# Side-chain changes in a minibinder directed at HldE

Target, the bifunctional protein HldE from Selenomonadaceae: MKPELIDFVEKFKGKRILIIGDMIADIYLKGDISRISREAPVLVLIESEEKTVAGGAANVVNNVATLGGKAFAVGILGEDKGALNLKQILEENNVNTEGMFCDQNRKTITKTRVIAGGRATVSQQVVRIDYCEPHTCDFNHKLGKQNSQRI

Starting minibinder, 85 residues: SNNREVYYLLRLQDSDMNMLVVLYLDKKDGKYYAYLYDIDTDESRTIEAEVDSDGTIIVIVGYVRLDFQLLPDGVIVIIYNLGSN

The two are predicted to dock like this:
Amino acid sequence: MKPELIDFVEKFKGKRILIIGDMIADIYLKGDISRISREAPVLVLIESEEKTVAGGAANVVNNVATLGGKAFAVGILGEDKGALNLKQILEENNVNTEGMFCDQNRKTITKTRVIAGGRATVSQQVVRIDYCEPHTCDFNHKLGKQNSQRI
Amino acid sequence: SNNREVYYLLRLQDSDMNMLVVLYLDKKDGKYYAYLYDIDTDESRTIEAEVDSDGTIIVIVGYVRLDFQLLPDGVIVIIYNLGSN
């Protein structure tokens, strides 16, 4: 890390930071290559592993906490595995998740990365499937003003 | 270094982006800047941040919009928005 950046990190420690925005469940879905499909010219993968990491605003809030900031996360999630995984990831890094609300009428924003691998092959991302909620910057901005008053 | 008041250091990390963003005030001209460091390429650049009528400091990095609000008691608000693309 450049020496200038080290000084910035020290000045960051202990600051209270409210992060509002699109929390993304970044899903790595690994499958081992089995065969080429007889139904279409596509690979057949046998699922071997699934892993979720914090993406979007959740990545930002996680990095704030890792750098020593006091992070508070605000956003709307679904009632799904993505939301459970995101809350667990952030709580393990001592992020305050009281502002992460789960709504049964929505799905958590996801990026699902399909990784193809096998015994003799290097693992490669073959496709990414995105799910995005249709909402705007104005909605997240309003949440920021409302929730900043609670701190 | 003493002419800069650093407000934020944050990392934007995705398959398409691996950036450090440092928001600071330059005391000489009274303007806000974002120092952008690409961790993968070791390249950096500095851009002047936009300040809107509410005092919100706006930084756009690729497909991400970051809005910074500085509250009187030292609380810092970051609003993270995915861009239109």

The site combines helical and strand surfaces. Binder strands 1 to 3 cover a largely hydrophobic patch that includes target L5, F8, V9, F12, V60 and L67, while binder strand 8 pairs through its backbone with the target strand running from R16 to I20.

Every gain, loss or neutral effect described here, like every structure, is a computational estimate and not a measurement. Each round alters the template, meaning the best design so far, and is judged against it.

## Round 1: D14W

D14W is expected to help greatly. The original aspartate, on binder strand 1, forms salt bridges with target K111 and R113 but also lies near the like-charged D26. The tryptophan instead rests against target G56 and V60.

The binder shifts on the target as well. Its Y8 reaches target K15, L12 meets target V60, and Q13 hydrogen-bonds to target N63, while D73 loses a backbone hydrogen bond to target R16 and V75 loses its packing against target R16 and I151. Burying a large nonpolar ring and removing the repulsion plausibly outweigh the lost salt bridges, although the new pose may also contribute. This variant becomes the template.

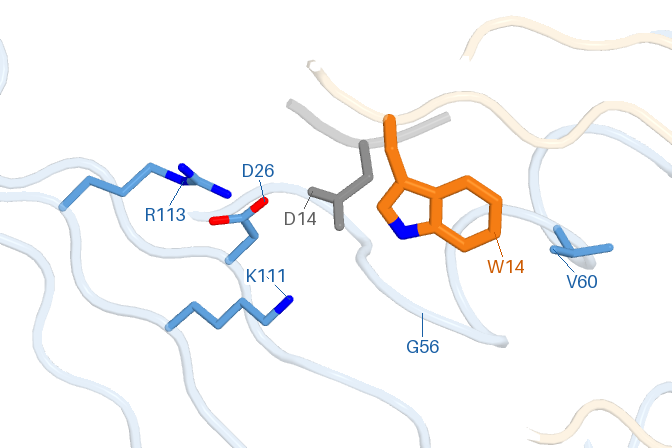
D14W is shown with the old side chain in gray, the new one in orange, and target D26, G56, V60, K111 and R113 in blue. Throughout, dashed lines are the polar contacts of just the one model drawn; the discussion ignores those that don't recur across predictions.

## Round 2: Y8A and G74I

Together, Y8A and G74I are expected to help. On strand 1, the tyrosine lies against target K15 and I17, whereas alanine only grazes F12 and I17. On strand 8, the glycine makes faint contact with target R16 and I151, whereas isoleucine settles against R16, L18 and F72. Binder S1 also gains a backbone hydrogen bond to target K11, and binder R4 and V6 meet target F8 and F12, respectively.

The isoleucine probably covers nonpolar surface that glycine leaves open, and the smaller residue 8 may let strand 1 sit closer. Neither change is tested alone, so the credit cannot be divided. Both are carried forward.

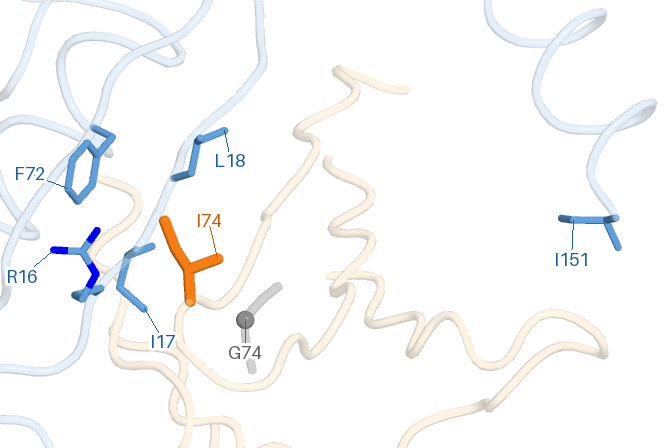
G74I is shown with target R16, I17, L18, F72 and I151.

## Round 3: V75S

V75S is expected to be neutral. In the template, V75 makes the backbone hydrogen bonds to target R16 and L18 that binder I76 makes in the starting design, so the strand pairing has moved along by a residue. Serine keeps these bonds but gives up side-chain contact with target I17, and binder W14 gains a hydrogen bond to the backbone of target G56. The main chain seems to matter most here. The template keeps valine.

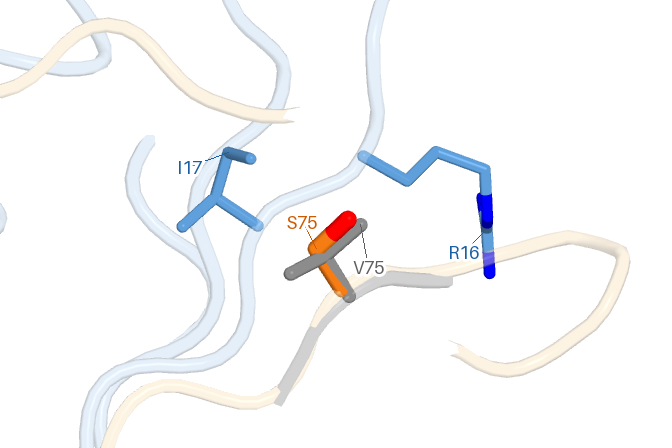
V75S appears beside target R16 and I17.

## Round 4: L12V and Q13Y

The pair L12V and Q13Y is expected to neither help nor hurt. Leucine and valine at position 12 of strand 1 both just brush target V60. Next to them, tyrosine replaces the glutamine's hydrogen bond to target N63 with glancing contact at N59 and N63, which suggests that this bond is dispensable. Neither change is retained.

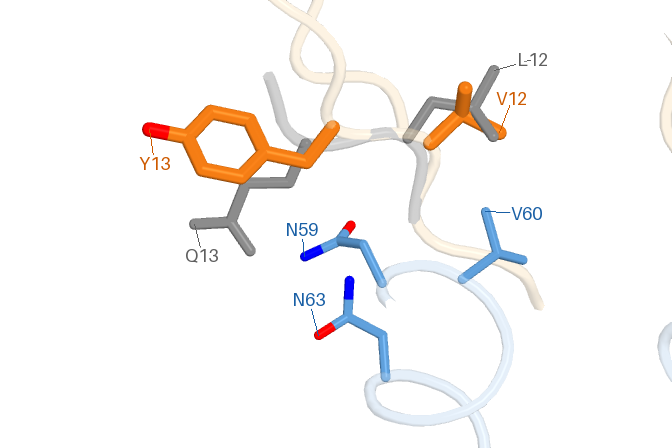
L12V and Q13Y are drawn with target N59, V60 and N63.

## Round 5: R11A

Little effect is expected from R11A. The arginine, on strand 1, lies against target N63, and alanine keeps that contact while adding a backbone hydrogen bond to it. Elsewhere, binder Q13 loses its bond to N63, W14 trades target V60 for N59, and S44 reaches target K2. The long, charged side chain appears unnecessary, but its removal brings no clear gain and the template stands.

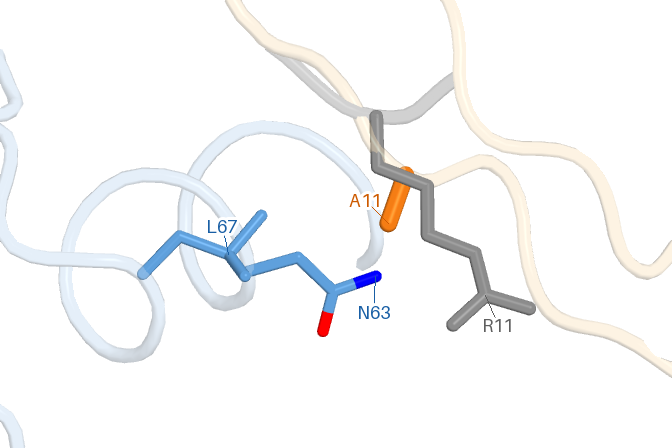
R11A is seen alongside target N63 and L67.

## Round 6: S1T

S1T is expected to make no real difference. At the binder's N-terminus, serine and threonine form the same backbone hydrogen bond to target K11. The added methyl group finds no new partner, consistent with the neutral result, and serine stays.

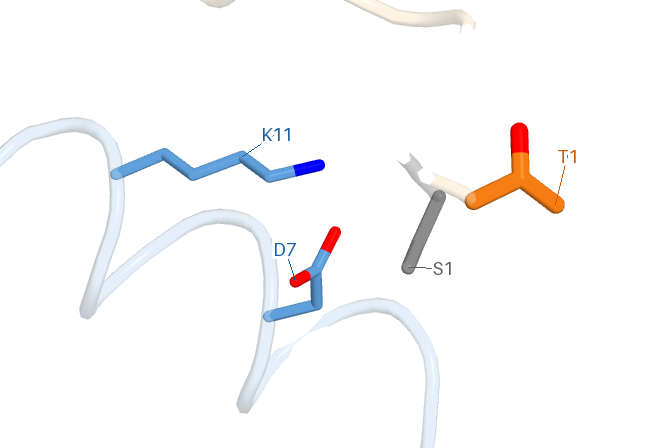
S1T is shown near target D7 and K11.

## Round 7: R4I and I76T

The expected effect of R4I with I76T is neutral. On strand 1, isoleucine keeps the arginine's contact with target F8 and replaces its backbone hydrogen bond to K11 with packing. On strand 8, the smaller, more polar threonine still meets target L18 but no longer reaches I20. Binder S44 also picks up target K2. The changes may each be minor or may offset one another, and neither is adopted.

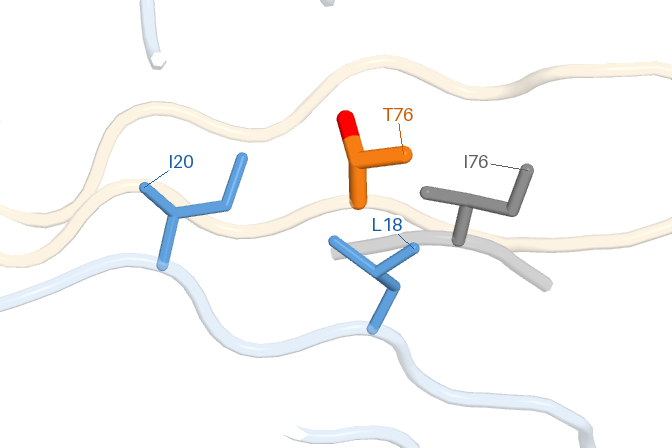
I76T is pictured with target L18 and I20.

## Round 8: L82Y

L82Y is expected to leave the design about where it is. This loop leucine has no stable target partner in the template, and tyrosine only skims target F139 and G144. New hydrogen bonds link binder W14 to the backbone of target G56 and the backbone of binder S84 to target R128. The contacts do not explain why these additions bring no benefit. Leucine remains.

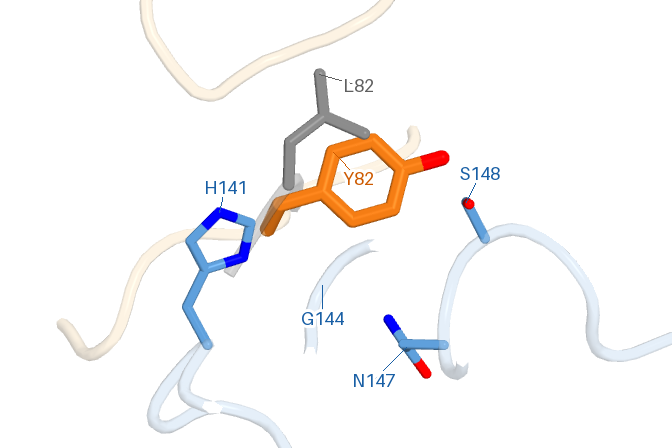
L82Y is displayed with target H141, G144, N147 and S148.

## Round 9: D42S and I78S

Combining D42S and I78S is expected to have little consequence. Position 42, on strand 4, is at the fringe of target K2 with either side chain. On strand 8, serine reduces the isoleucine's packing against target I20 to light contact with I20 and H141. Binder W14 and I79 also lose contact with target V60 and A57, respectively. These losses might suggest a penalty, so the contacts leave the result unexplained. The template is unchanged.

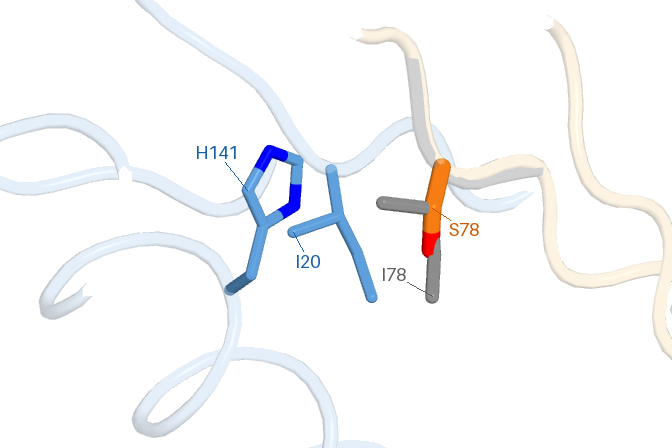
I78S is shown with target I20 and H141, with the old binder overlaid on the new pose.

## Round 10: L9M and Y35R

L9M and Y35R are jointly expected to neither help nor hurt. Methionine preserves the strand 1 leucine's contacts with target V9, F12 and L67 and adds F8, as suits a flexible nonpolar chain in a hydrophobic patch. On strand 3, arginine keeps the tyrosine's contacts with target E4 and F8, loses L5 and forms a salt bridge to E4. Binder W14 gains a hydrogen bond to the target G56 backbone. The charge pair may merely compensate for lost aromatic packing. Both changes are set aside.

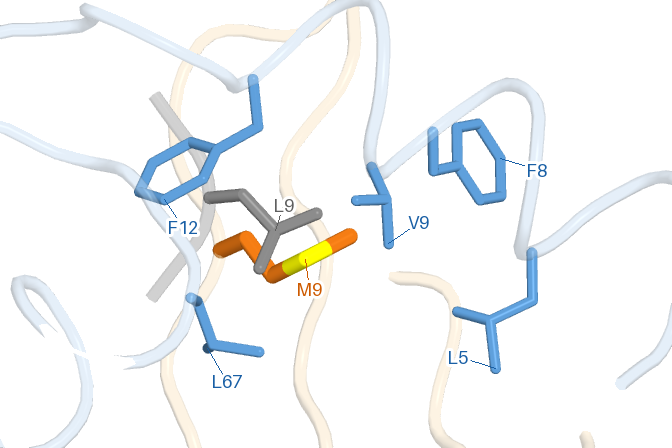
L9M is drawn among target L5, F8, V9, F12 and L67.

## Round 11: R4E and V75M

No net effect is expected from R4E with V75M. Glutamate retains the arginine's contact with target F8 and its backbone hydrogen bond to K11. It adds a salt bridge to K11 but also approaches the acidic target D7, so attraction and repulsion may cancel. Methionine reproduces the valine's pairing with target R16 and L18 and its contact with I17. The template keeps R4 and V75.

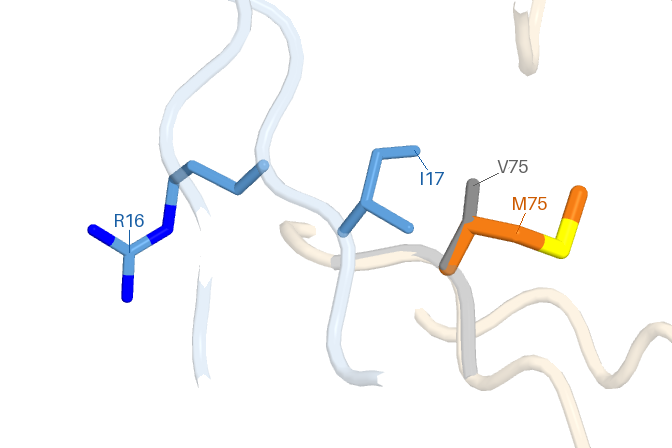
V75M appears with target R16 and I17, with the old binder superimposed on the new pose.

## Round 12: S84A

S84A is expected to be inconsequential. Neither serine nor alanine makes a lasting target contact from this loop near the binder's C-terminus, so removing the hydroxyl presumably leaves the interface undisturbed. The change is not kept.

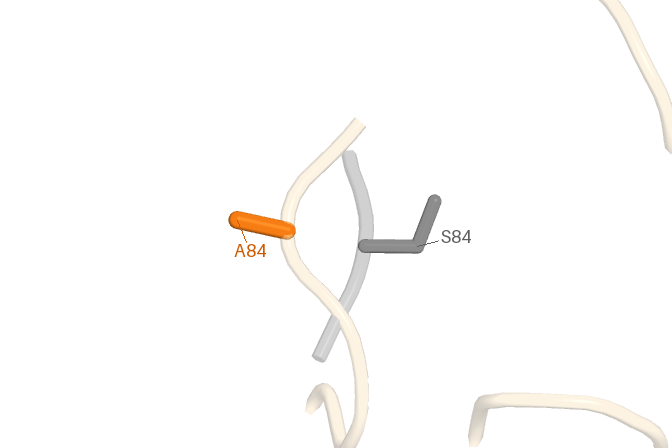
S84A is shown with the old binder placed on the new pose and no target residue near enough to draw.

## Round 13: Y35Q and I74L

With Y35Q and I74L, the design is expected to fare much like the template. Glutamine exchanges the tyrosine's packing against target E4, L5 and F8 for a hydrogen bond to E4. Leucine, like isoleucine, covers target R16 and L18, but meets S148 in place of F72. Binder W14 loses contact with target V60. Position 74 seems to accept either aliphatic shape, and the new hydrogen bond may partly replace the ring at 35. Neither change goes forward.

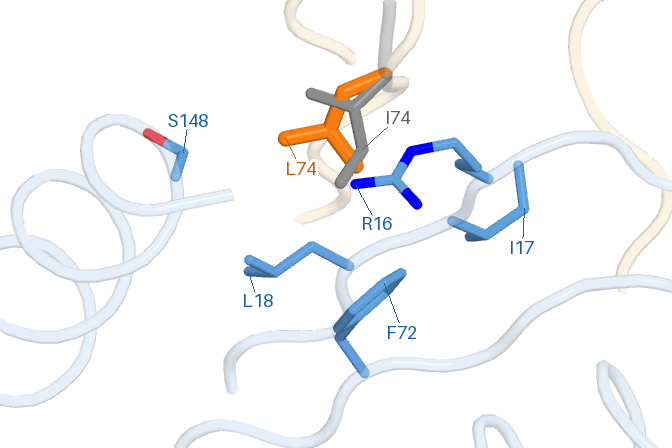
I74L is shown with target R16, I17, L18, F72 and S148, with the old binder overlaid on the new pose.

## Round 14: S1L and I78V

S1L plus I78V is expected to be neutral. The terminal leucine loses the serine's backbone hydrogen bond to target K11 and stays only in loose contact with it. Valine at 78, though shorter than isoleucine, still rests on target I20. The terminal bond apparently contributes little, as is common at mobile chain ends. The template stays the same.

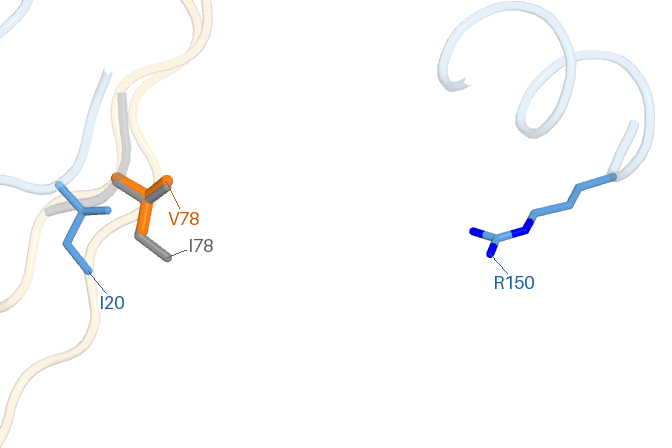
I78V is viewed next to target I20 and R150.

## Round 15: I79V and Y80T

I79V and Y80T are expected to change little. Valine maintains the isoleucine's backbone pairing with target I20 and its contact with V60, but falls short of I19 and A57. Position 80, also on strand 8, has no consistent partner as either tyrosine or threonine, and binder S44 gains contact with target K2. The preserved pairing and a smaller hydrophobic contact may be enough at 79. The changes are dropped.

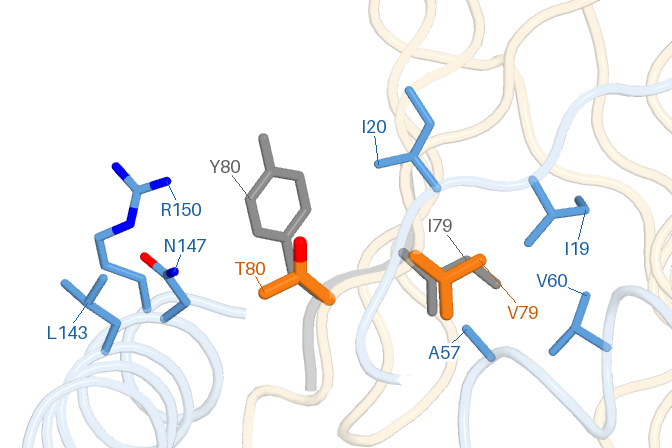
I79V and Y80T are shown with target I19, I20, A57, V60, L143, N147 and R150.

## Round 16: I78L

I78L is expected to neither help nor hurt. Leucine sits against target I20 just as isoleucine does. Since variants carrying valine or serine here are also neutral, this side chain appears to be under little constraint. Isoleucine is retained.

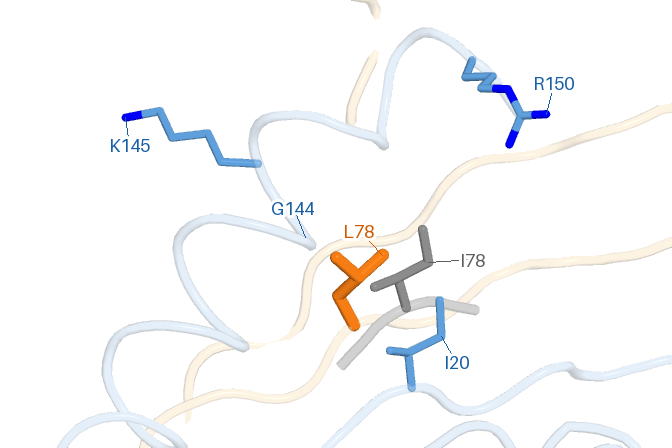
I78L is drawn with target I20, G144, K145 and R150.

## Round 17: Y37E and Y80E

No appreciable difference is expected from Y37E with Y80E. On strand 3, glutamate keeps the tyrosine's contact with target K2 and adds a salt bridge to it, but loses L5. Glutamate at 80 reaches target C137, where tyrosine has no stable contact. Binder W14 also meets target N59 and hydrogen-bonds to the backbone of G56. These gains may be offset by the lost packing and the cost of stripping water from the carboxylates. The template is kept.

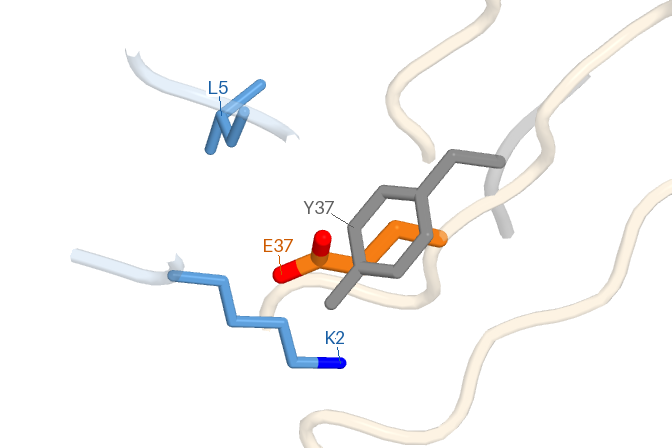
Y37E is shown beside target K2 and L5.

## The resulting design

The best design overall is the template from round 2. It carries Y8A, D14W and G74I and is predicted to be far better than the starting design.

Final sequence: SNNREVYALLRLQWSDMNMLVVLYLDKKDGKYYAYLYDIDTDESRTIEAEVDSDGTIIVIVGYVRLDFQLLPDIVIVIIYNLGSN

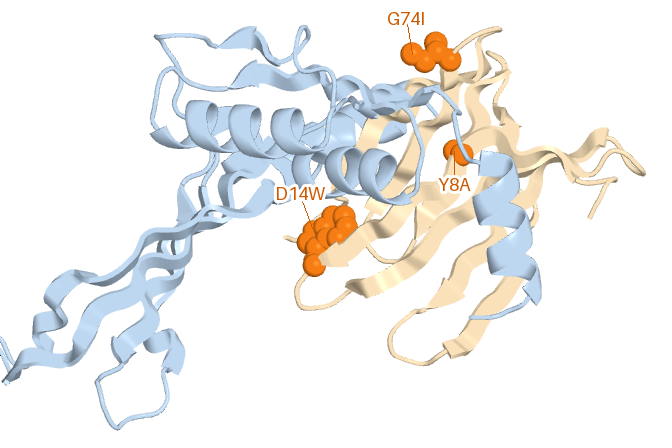
The whole final complex is shown with the target in pale blue, the binder in pale orange, and the side chains that differ from the start as orange spheres.

## What this target wants from a binder

The predictions favor a binder that pairs with the target's R16 to I20 strand and covers the neighboring helices with nonpolar side chains. Binder V75, V77 and I79 supply the backbone pairing, while I74, I76 and I78 lie over target L18 and I20. Binder V6, L9, L20, V22, Y24, Y35 and Y37 surround the target helix bearing L5, F8 and F12, and binder L10, W14 and I79 meet target V60. Several of these positions are never varied, so their roles rest on modelled contacts alone.

The clearest preference is at binder position 14, for a large aromatic residue near target V60 over an aspartate near target D26. That acidic residue is the main thing to avoid, despite its salt bridges. The predictions also favor a bulky aliphatic residue at 74, isoleucine or leucine, together with alanine at 8, over the combination of glycine and tyrosine.

Elsewhere the models are tolerant. Binder position 9 accepts leucine or methionine, 79 accepts isoleucine or valine, and 75 and 78 accept even serine. Variants with new salt bridges to target K2, E4 or K11 show no expected advantage, nor do those altered near the binder's termini, so a new contact alone is weak evidence of better predicted binding.